# Tuning a two-helix minibinder against nitrogen regulatory protein P-II

The target is nitrogen regulatory protein P-II from Hyphomicrobiales: MKLVVGIIKPFRLNAVHNALHSLGVPGVTVYEAKGHGHQKGHSDIYGSVEYVAEFIPKLRIEVVVPDDMAPFAVQAIMGGARTGQSGDGKIYVQSLDEFIKIRTGEIGRAAL

The starting design is a 68-residue minibinder: GSEEELARRLAILLRIFAAIFLEMIEEIRELRESDDGDEERLREQRRAFVSSVEFAAETLREVLESAQ

This is the structural model for those sequences.
């Protein structure tokens, strides 16, 4: 089992969700997050701004899939979240030691 | 991988990209119908659509080339 995580721009949520849904993947979890990104150039909006460290709203999307489906989940997030601009985010994939359905006690693929 | 496995991978990818494109087209239509005049959001959505199309083309090409 793999945990696939996307940190994405919020306005891309619907496209990513539709792509993941088309895979038949049950259960997508979404968290609100803040990301520190590279600032492009200097901003001189007003006088007291010395801050170049700003946390920008992002969404953290999590989905658990069988190992053979992880590449497709990555493609779904890539295709749905990509804008070609800075701040498009990142994807990471982690192996899960166990995946357990709380209601039934089912483990692994059966817990999906 | 057999020819059947390649066809299966391509079919799955096409389903993913179709789901993405249909949603993005609808998002663009909704922004164009809005009188709120959010020209920057419309430009962002159009750029995202182009980027997703480019990604789909690159992905499909890689899968076909790796099947040799």
């Amino acid at each position: 089992m793999k945990l696939v995580v996307g940190i994405i721009k919020p306005f891309r949520l619907n496209a990513v969700h539709n792509a993941l849904h088309s895979l038949g993947v049950p259960g997508v979890t979404v968290y609100e997050a803040k990301g520190h990104g590279h600032q492009k150039g200097h901003s001189d909006i007003y006088g007291s701004v010395e801050y170049v460290a700003e946390f920008i709203p992002k969404l953290r999307i999590e989905v658990v899939v069988p190992d053979d489906m992880a590449p497709f989940a990555v493609q779904a997030i890539m295709g749905g979240a990509r804008t070609g601009q800075s701040g498009d985010g990142k994807i990471y994939v982690q192996s899960l030691d166990e995946f357990i359905k709380i209601r039934t006690g089912e483990i692994g693929r059966a817990a999906l | 991988g057999s020819e059947e496995e390649l066809a299966r991978r391509l079919a799955i990818l096409l389903r993913i990209f179709a789901a993405i494109f249909l949603e993005m087209i609808e998002e663009i239509r909704e922004l164009r119908e809005s009188d709120d005049g959010d020209e920057e959001r419309l430009r962002e959505q159009r750029r995202a659509f182009v980027s997703s199309v480019e990604f789909a083309a690159e992905t499909l090409r890689e899968v076909l080339e790796s099947a040799q």

The site on the target spans a helical stretch from F11 to L23, another from F72 to G80, and the loop from R82 to Q85. The binder's first helix lays R9, I12, L13 and I16 against target F72 and sets I20 over target A19, G79 and G80. Its second helix runs from target F11, past the loop, to Q75 and M78.

All structures here are computer models, and every outcome is a prediction drawn from them rather than a measurement. Each variant makes several swaps in the incumbent, the best design so far, and is compared with it.

## 1. R15N, E44I and Q45E

This variant ranks lower than the starting design. Binder Q45 hydrogen-bonds to target R12, and E45 turns that into a salt bridge, while I44 lies against target F11 as E44 did. However, the short N15 gives up the arginine's hydrogen bond to the target S22 backbone. Binder A48 also loses contact with target R12, although binder R47 gains target Q85. A new charge pair does not guarantee a better design, and the start remains the incumbent.

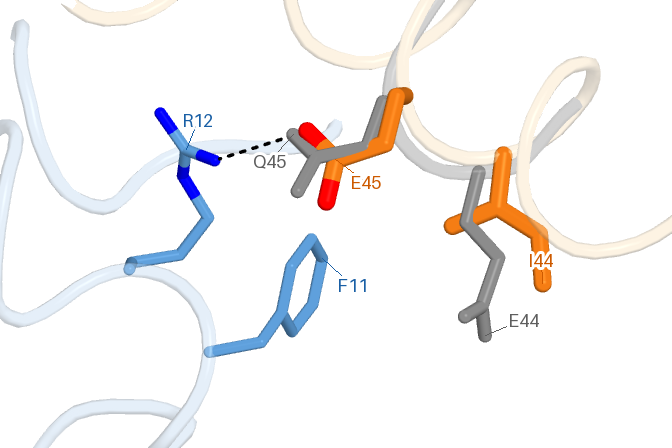
Q45E and E44I beside target F11 and R12, with old side chains in gray, new ones in orange and target residues in blue. The close-ups each come from a single predicted structure, whose polar contacts are dashed; some don't hold up in repeat predictions, and the text doesn't count them.

## 2. R15L, M24Q and F55L

Predicted binding is greatly reduced, and the model finds no reliable placement for the binder. In the incumbent, binder F55 covers target Q75, M78 and G79, a broad patch that leucine may be too small to fill. L15 also cannot hydrogen-bond through its side chain, and Q24 puts an amide where methionine rested on target R12. Without a trustworthy complex, such explanations remain inferences.

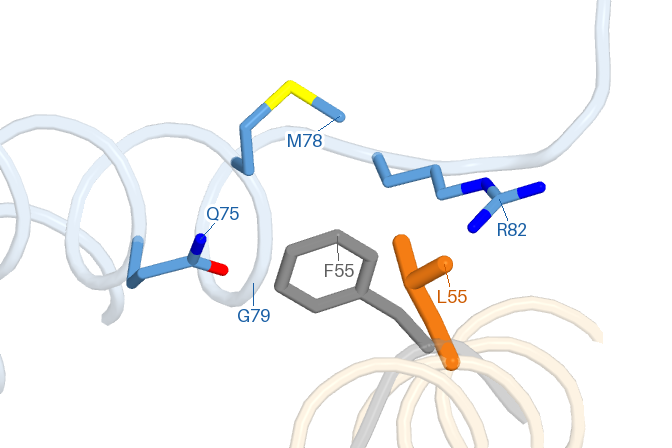
F55L overlaid on the incumbent's pose, near target Q75, M78, G79 and R82.

## 3. G1S, M24I and F55D

The variant underperforms badly in silico, with no dependable pose. Binder position 1 has no steady contact with the target, so suspicion falls on the other swaps. D55 replaces a large ring with a small charged group, probably a poor partner for target M78 and G79. I24 is shorter and more branched than the methionine beside target R12.

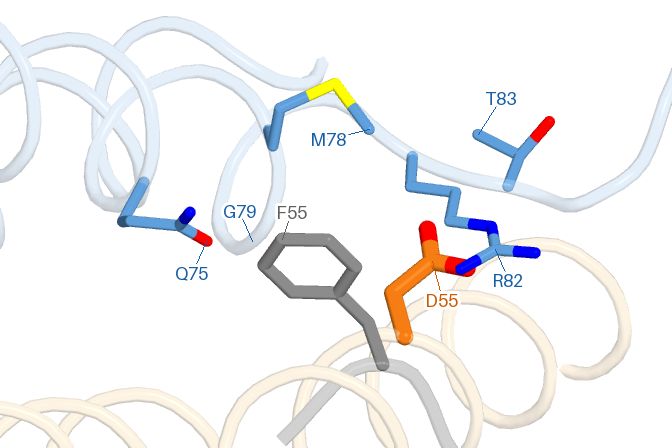
F55D superimposed on the incumbent's pose, with target Q75, M78, G79, R82 and T83.

## 4. R15S, A19L and T59L

This design is expected to be a much weaker binder, and its docking is uncertain. Binder A19 sits against target N18, where a leucine may crowd the helices apart. S15 has far less reach toward target S22 than arginine, and L59 replaces a threonine that only grazes target Q75.

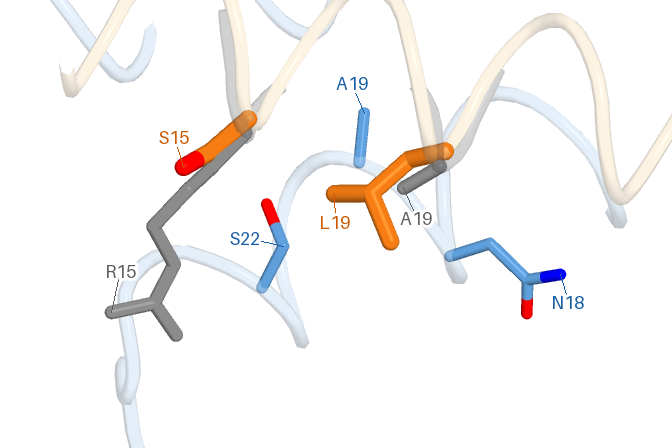
A19L and R15S placed on the incumbent's pose, facing target N18, A19 and S22.

## 5. A19G, M24E and S51F

By the score, this variant is far inferior, and no convincing complex emerges. Binder S51 nestles against target R82 and T83 and hydrogen-bonds to the G84 backbone, a role phenylalanine cannot copy. G19 removes the methyl group touching target N18 and may loosen the helix. E24 could in principle pair with target R12, but it does not rescue the combination.

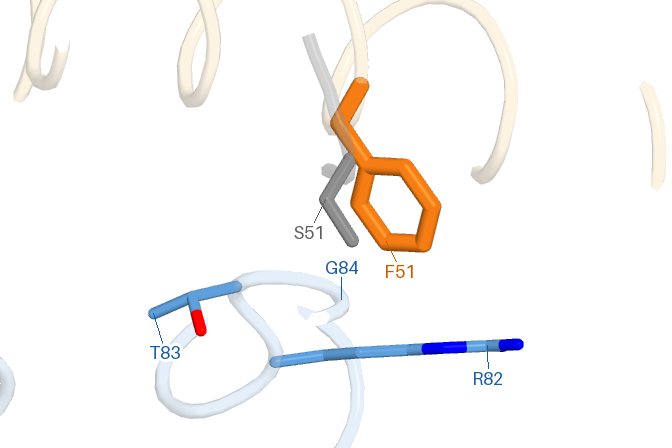
S51F next to target R82, T83 and G84.

## 6. E23D, R47Q and S51D

These swaps rank far lower and leave the binding mode unresolved. Binder E23 lies along target N14 and A15 and hydrogen-bonds to N18; aspartate keeps the charge but holds it closer to the helix. D51 brings a negative charge to the target loop, possibly too near its backbone carbonyls. Binder R47 had only brushed target T83 and Q85.

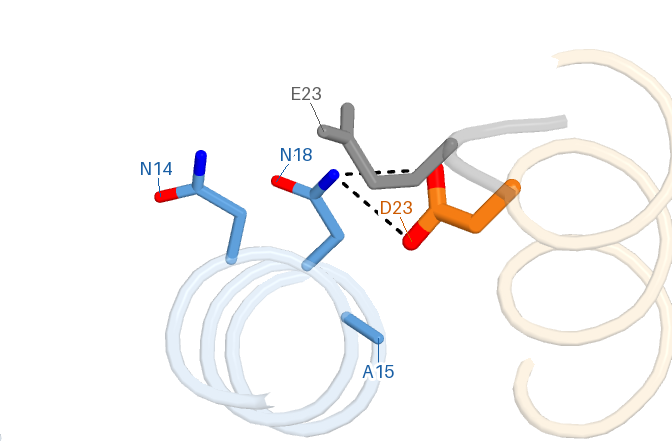
E23D beside target N14, A15 and N18.

## 7. I12L, E27N and F55M

Predicted binding drops sharply, and the pose can no longer be trusted. L12 changes the shape presented to target F72, and N27 cannot form the salt bridge that E27 makes with target R12. M55 is hydrophobic but has no flat face to lay over target M78 and G79. Even conservative-looking swaps can be costly together.

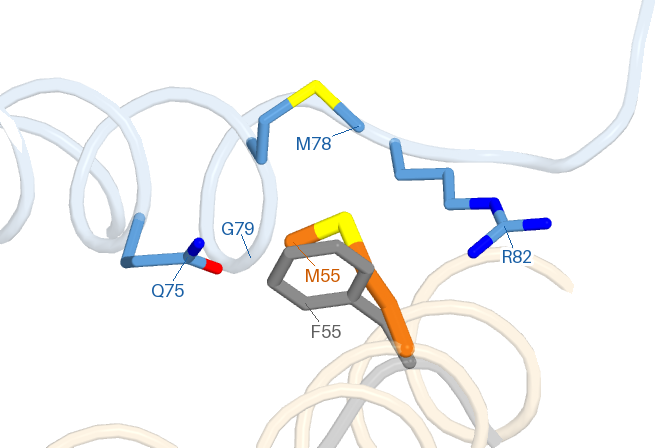
F55M mapped onto the incumbent's pose, near target Q75, M78, G79 and R82.

## 8. L13I, E23A and M24L

The combination is far inferior by the score, with no settled position on the target. Alanine at binder position 23 cannot hydrogen-bond to target N18, which may matter on this polar patch. I13 and L24 stay hydrophobic but reshape side chains that met target F72 and Q75, and target R12, respectively.

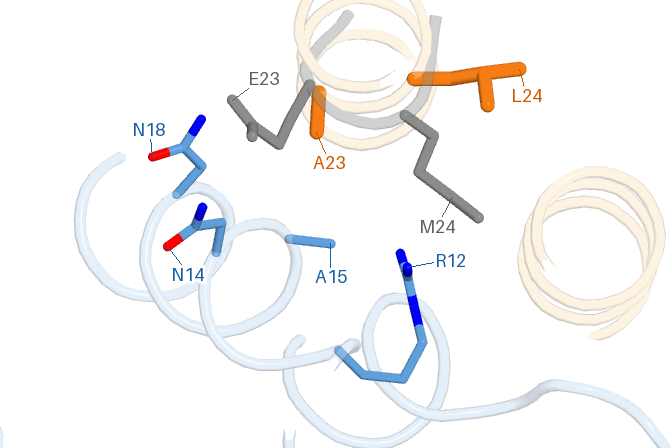
E23A and M24L overlaid on the incumbent's pose, with target R12, N14, A15 and N18.

## 9. R15F, E27R and R47E

The variant is expected to bind far more weakly, and the model cannot place it with confidence. Binder R27 puts a positive charge where glutamate paired with target R12, so repulsion is a plausible cause. F15 offers no hydrogen bond to target S22, and E47 reverses a charge at the edge of the target loop.

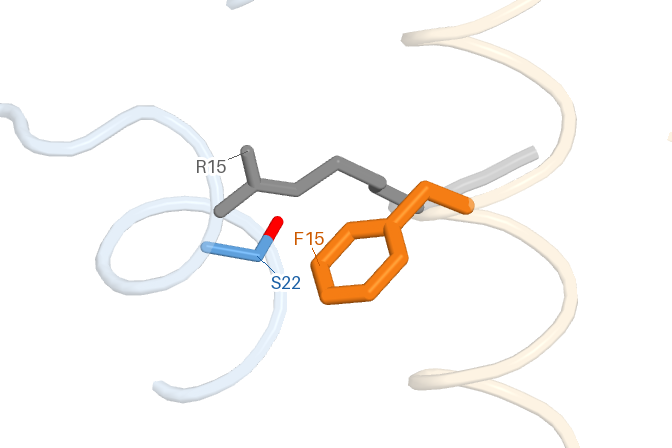
R15F set on the incumbent's pose, beside target S22.

## 10. A19I, S51D and E58Q

This set underperforms by a wide margin in silico and yields no credible pose. Binder Q58 cannot keep the salt bridge to target R82, and D51 again puts a charge against the loop. Isoleucine joins leucine and glycine as a replacement for binder A19 in a poorly ranked variant. That suggests a snug fit against target N18, though no variant changes this position alone.

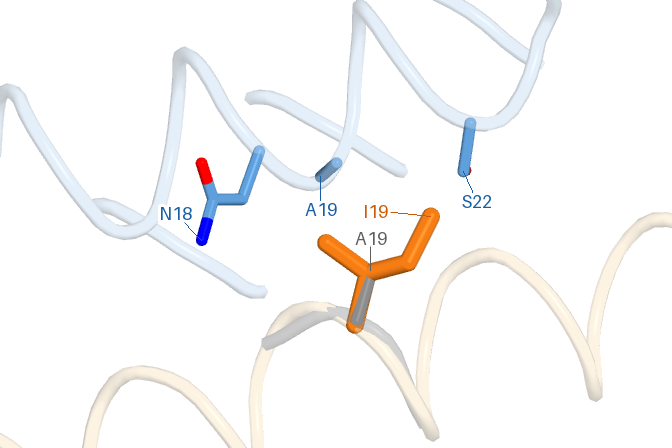
A19I superimposed on the incumbent's pose, facing target N18, A19 and S22.

## 11. R15K, E23T and V50G

Predicted binding is improved, and this variant becomes the incumbent. Binder T23 keeps the hydrogen bond to target N18 and still rests on N14 and A15, using a compact, uncharged side chain that may suit the space better. K15 only skims target S22, so the arginine's hydrogen bond is evidently dispensable here. Position 50 has no steady target contact before or after. The contacts do not establish which swap helps, and all three are carried forward.

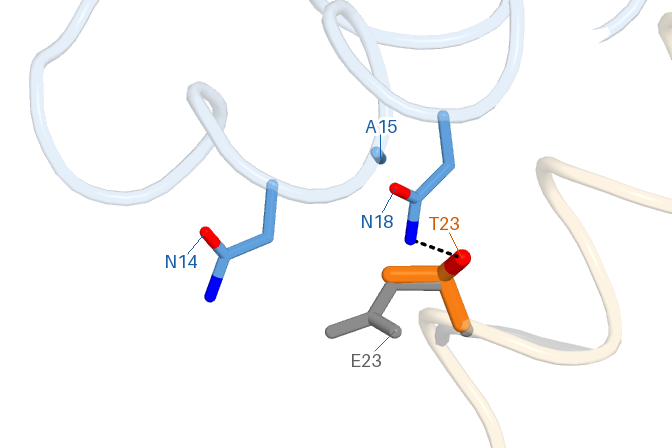
E23T against target N14, A15 and N18.

## 12. R9L, I20M and F55L

Against the new incumbent, this variant ranks far lower. Binder F55, which in the incumbent spans target Q75, M78, G79 and R82, gives way to a leucine that touches only M78. M20 stays over target G79 and G80 but loses target A19, and binder L13 loses target Q75. L9 still meets target F72, and binder M24 gains target A15. Thinner packing at the center of the site is a likely explanation.

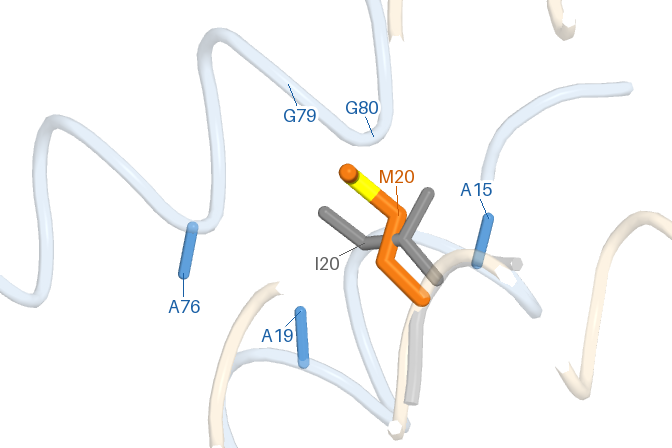
I20M among target A15, A19, A76, G79 and G80.

## 13. T23Q, R47H and F55L

The design is expected to be a much weaker binder than the incumbent. Binder Q23 preserves the contacts with target N14 and A15 and the hydrogen bond to N18, so little is visibly lost there. H47 drops the contact with target Q85. L55 reaches target M78 and R82 but leaves Q75 and G79, again suggesting that leucine cannot stand in for the ring.

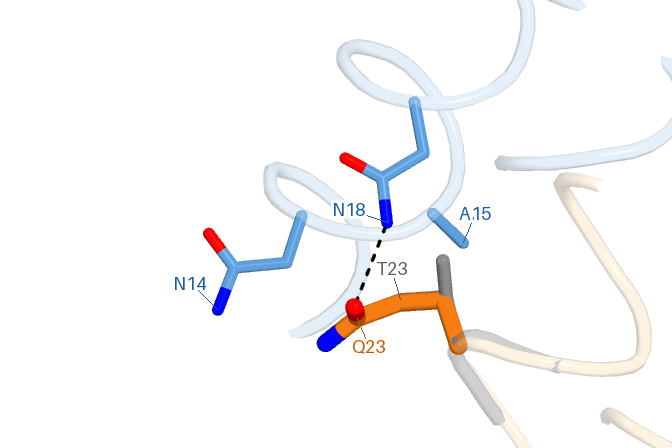
T23Q beside target N14, A15 and N18.

## 14. R9H, S51Y and T59Q

This variant is inferior by the score. Binder H9 stays on target F72, and Q59 adds a hydrogen bond to target Q75. In the incumbent, binder S51 rests on target R82 and T83, whereas Y51 lies against T83 and G84. The loop can therefore accommodate a ring in the model, but the lost R82 contact may be part of the cost.

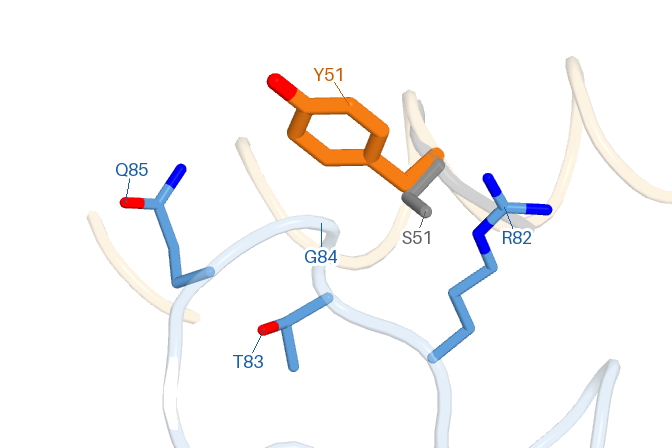
S51Y along target R82, T83, G84 and Q85.

## 15. I12P, E27T and A48M

Predicted binding falls steeply, with no reliable complex to inspect. Proline probably distorts the binder's first helix just where I12 meets target F72. Binder A48 is tucked among target F11, R12 and T83, perhaps with too little room for methionine. T27 also removes the charge that paired with target R12.

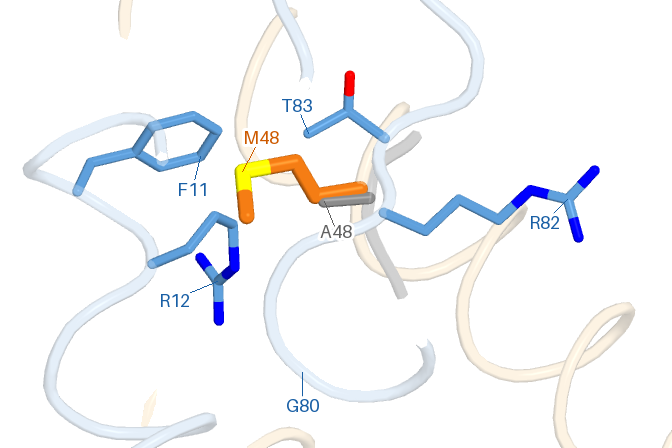
A48M placed on the incumbent's pose, amid target F11, R12, G80, R82 and T83.

## 16. K15S, T23I and R47S

The variant underperforms the incumbent in silico. Binder I23 is branched like threonine and contacts target N14, A15 and N18, but it has no hydroxyl, and the hydrogen bond to N18 disappears. S47 only grazes the loop where arginine lay against target Q85, while position 15 remains marginal to target S22. Either loss could contribute.

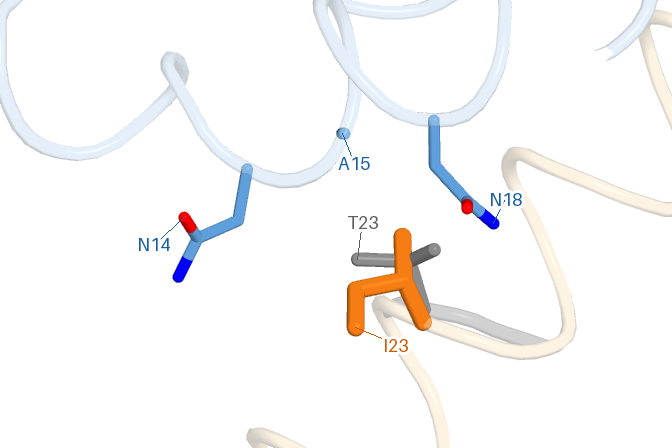
T23I facing target N14, A15 and N18.

## 17. M24T, R29Q and F55Y

This variant outperforms the incumbent in silico and takes its place, with all three swaps kept. Binder Y55 retains the ring's coverage of target Q75, M78, G79 and R82. T24 replaces methionine's packing on target R12 with a hydrogen bond, while position 29 remains without steady target contact.

Other binder residues adjust. E27 trades its salt bridge with target R12 for a hydrogen bond to N14, S51 hydrogen-bonds to the target R82 backbone, and T59 settles against target Q75. The gain may come from this wider polar network, and it cannot be assigned to one swap.

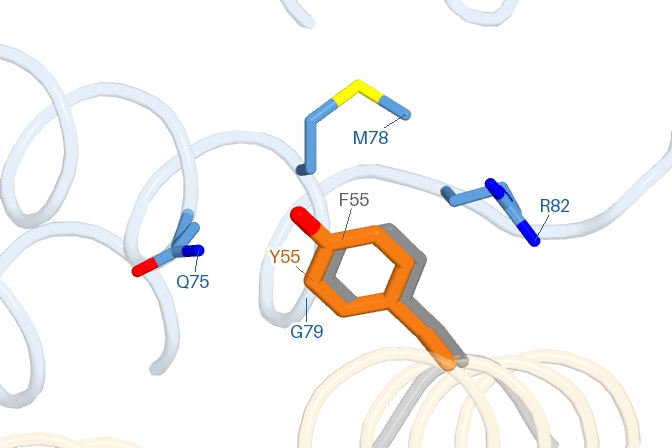
F55Y over target Q75, M78, G79 and R82.

## 18. L42I, S52A and T59Q

The design ranks far below the new incumbent, and its placement is uncertain. Binder S52 hydrogen-bonds to the backbone of target G79, and alanine removes the hydroxyl responsible. Q59 alters the contact with target Q75, though an earlier variant with that swap still docked. Binder L42 has no steady target contact.

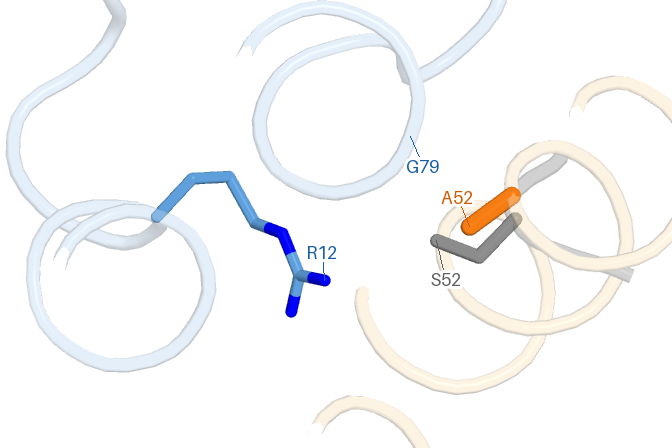
S52A overlaid on the incumbent's pose, near target R12 and G79.

## 19. E39Q, S52A and R61Q

Predicted binding is greatly reduced, once more without a dependable pose. Neither binder E39 nor R61 steadily touches the target, which leaves S52A as the only swap at the interface. Its recurrence in two such variants points to the hydrogen bond with target G79 as an anchor, although indirect effects of the other swaps cannot be excluded. The incumbent stands.

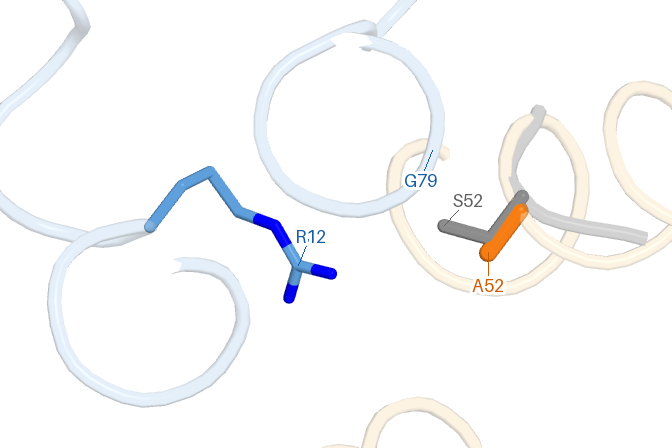
S52A mapped onto the incumbent's pose, with target R12 and G79.

## What this target wants from a binder

The best design is variant 17, which carries R15K, E23T, M24T, R29Q, V50G and F55Y. It ranks far higher than the start, and its interface is modeled with confidence.

Its sequence is: GSEEELARRLAILLKIFAAIFLTTIEEIQELRESDDGDEERLREQRRAFGSSVEYAAETLREVLESAQ

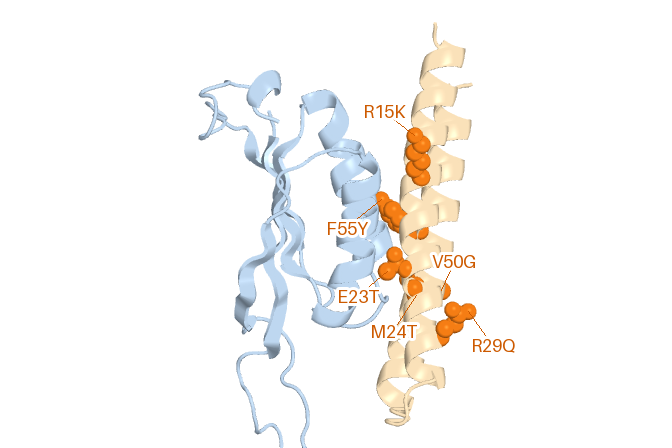
The final complex, with the target in pale blue, the binder in pale orange and side chains that differ from the start as orange spheres.

Because swaps always come in groups, the lessons for single positions are inferences. The predictions favor a hydrophobic stripe on the binder's first helix, with I12, L13 and I16 around target F72 and I20 over target A19, G79 and G80. On the second helix, they favor an aromatic ring at position 55, covering target Q75, M78, G79 and R82.

Around that core, small hydroxyl-bearing side chains fare best. Binder T23 hydrogen-bonds to target N18, T24 to R12, S52 to the G79 backbone and S51 to the R82 backbone. Alanines at binder positions 19 and 48 suit the close approaches to the target. Toward the rim, the best design keeps binder Q45 on target F11 and R12, R47 on Q85, E27 on N14 and E58 paired with R82.

The predictions argue against replacing the ring at binder position 55 with an aliphatic or acidic side chain, and against removing the hydroxyl at 52 or the hydrogen bond at 23. They also disfavor bulk at 19, 48 or 51, aspartate at 51, proline within the first helix and a positive charge facing target R12.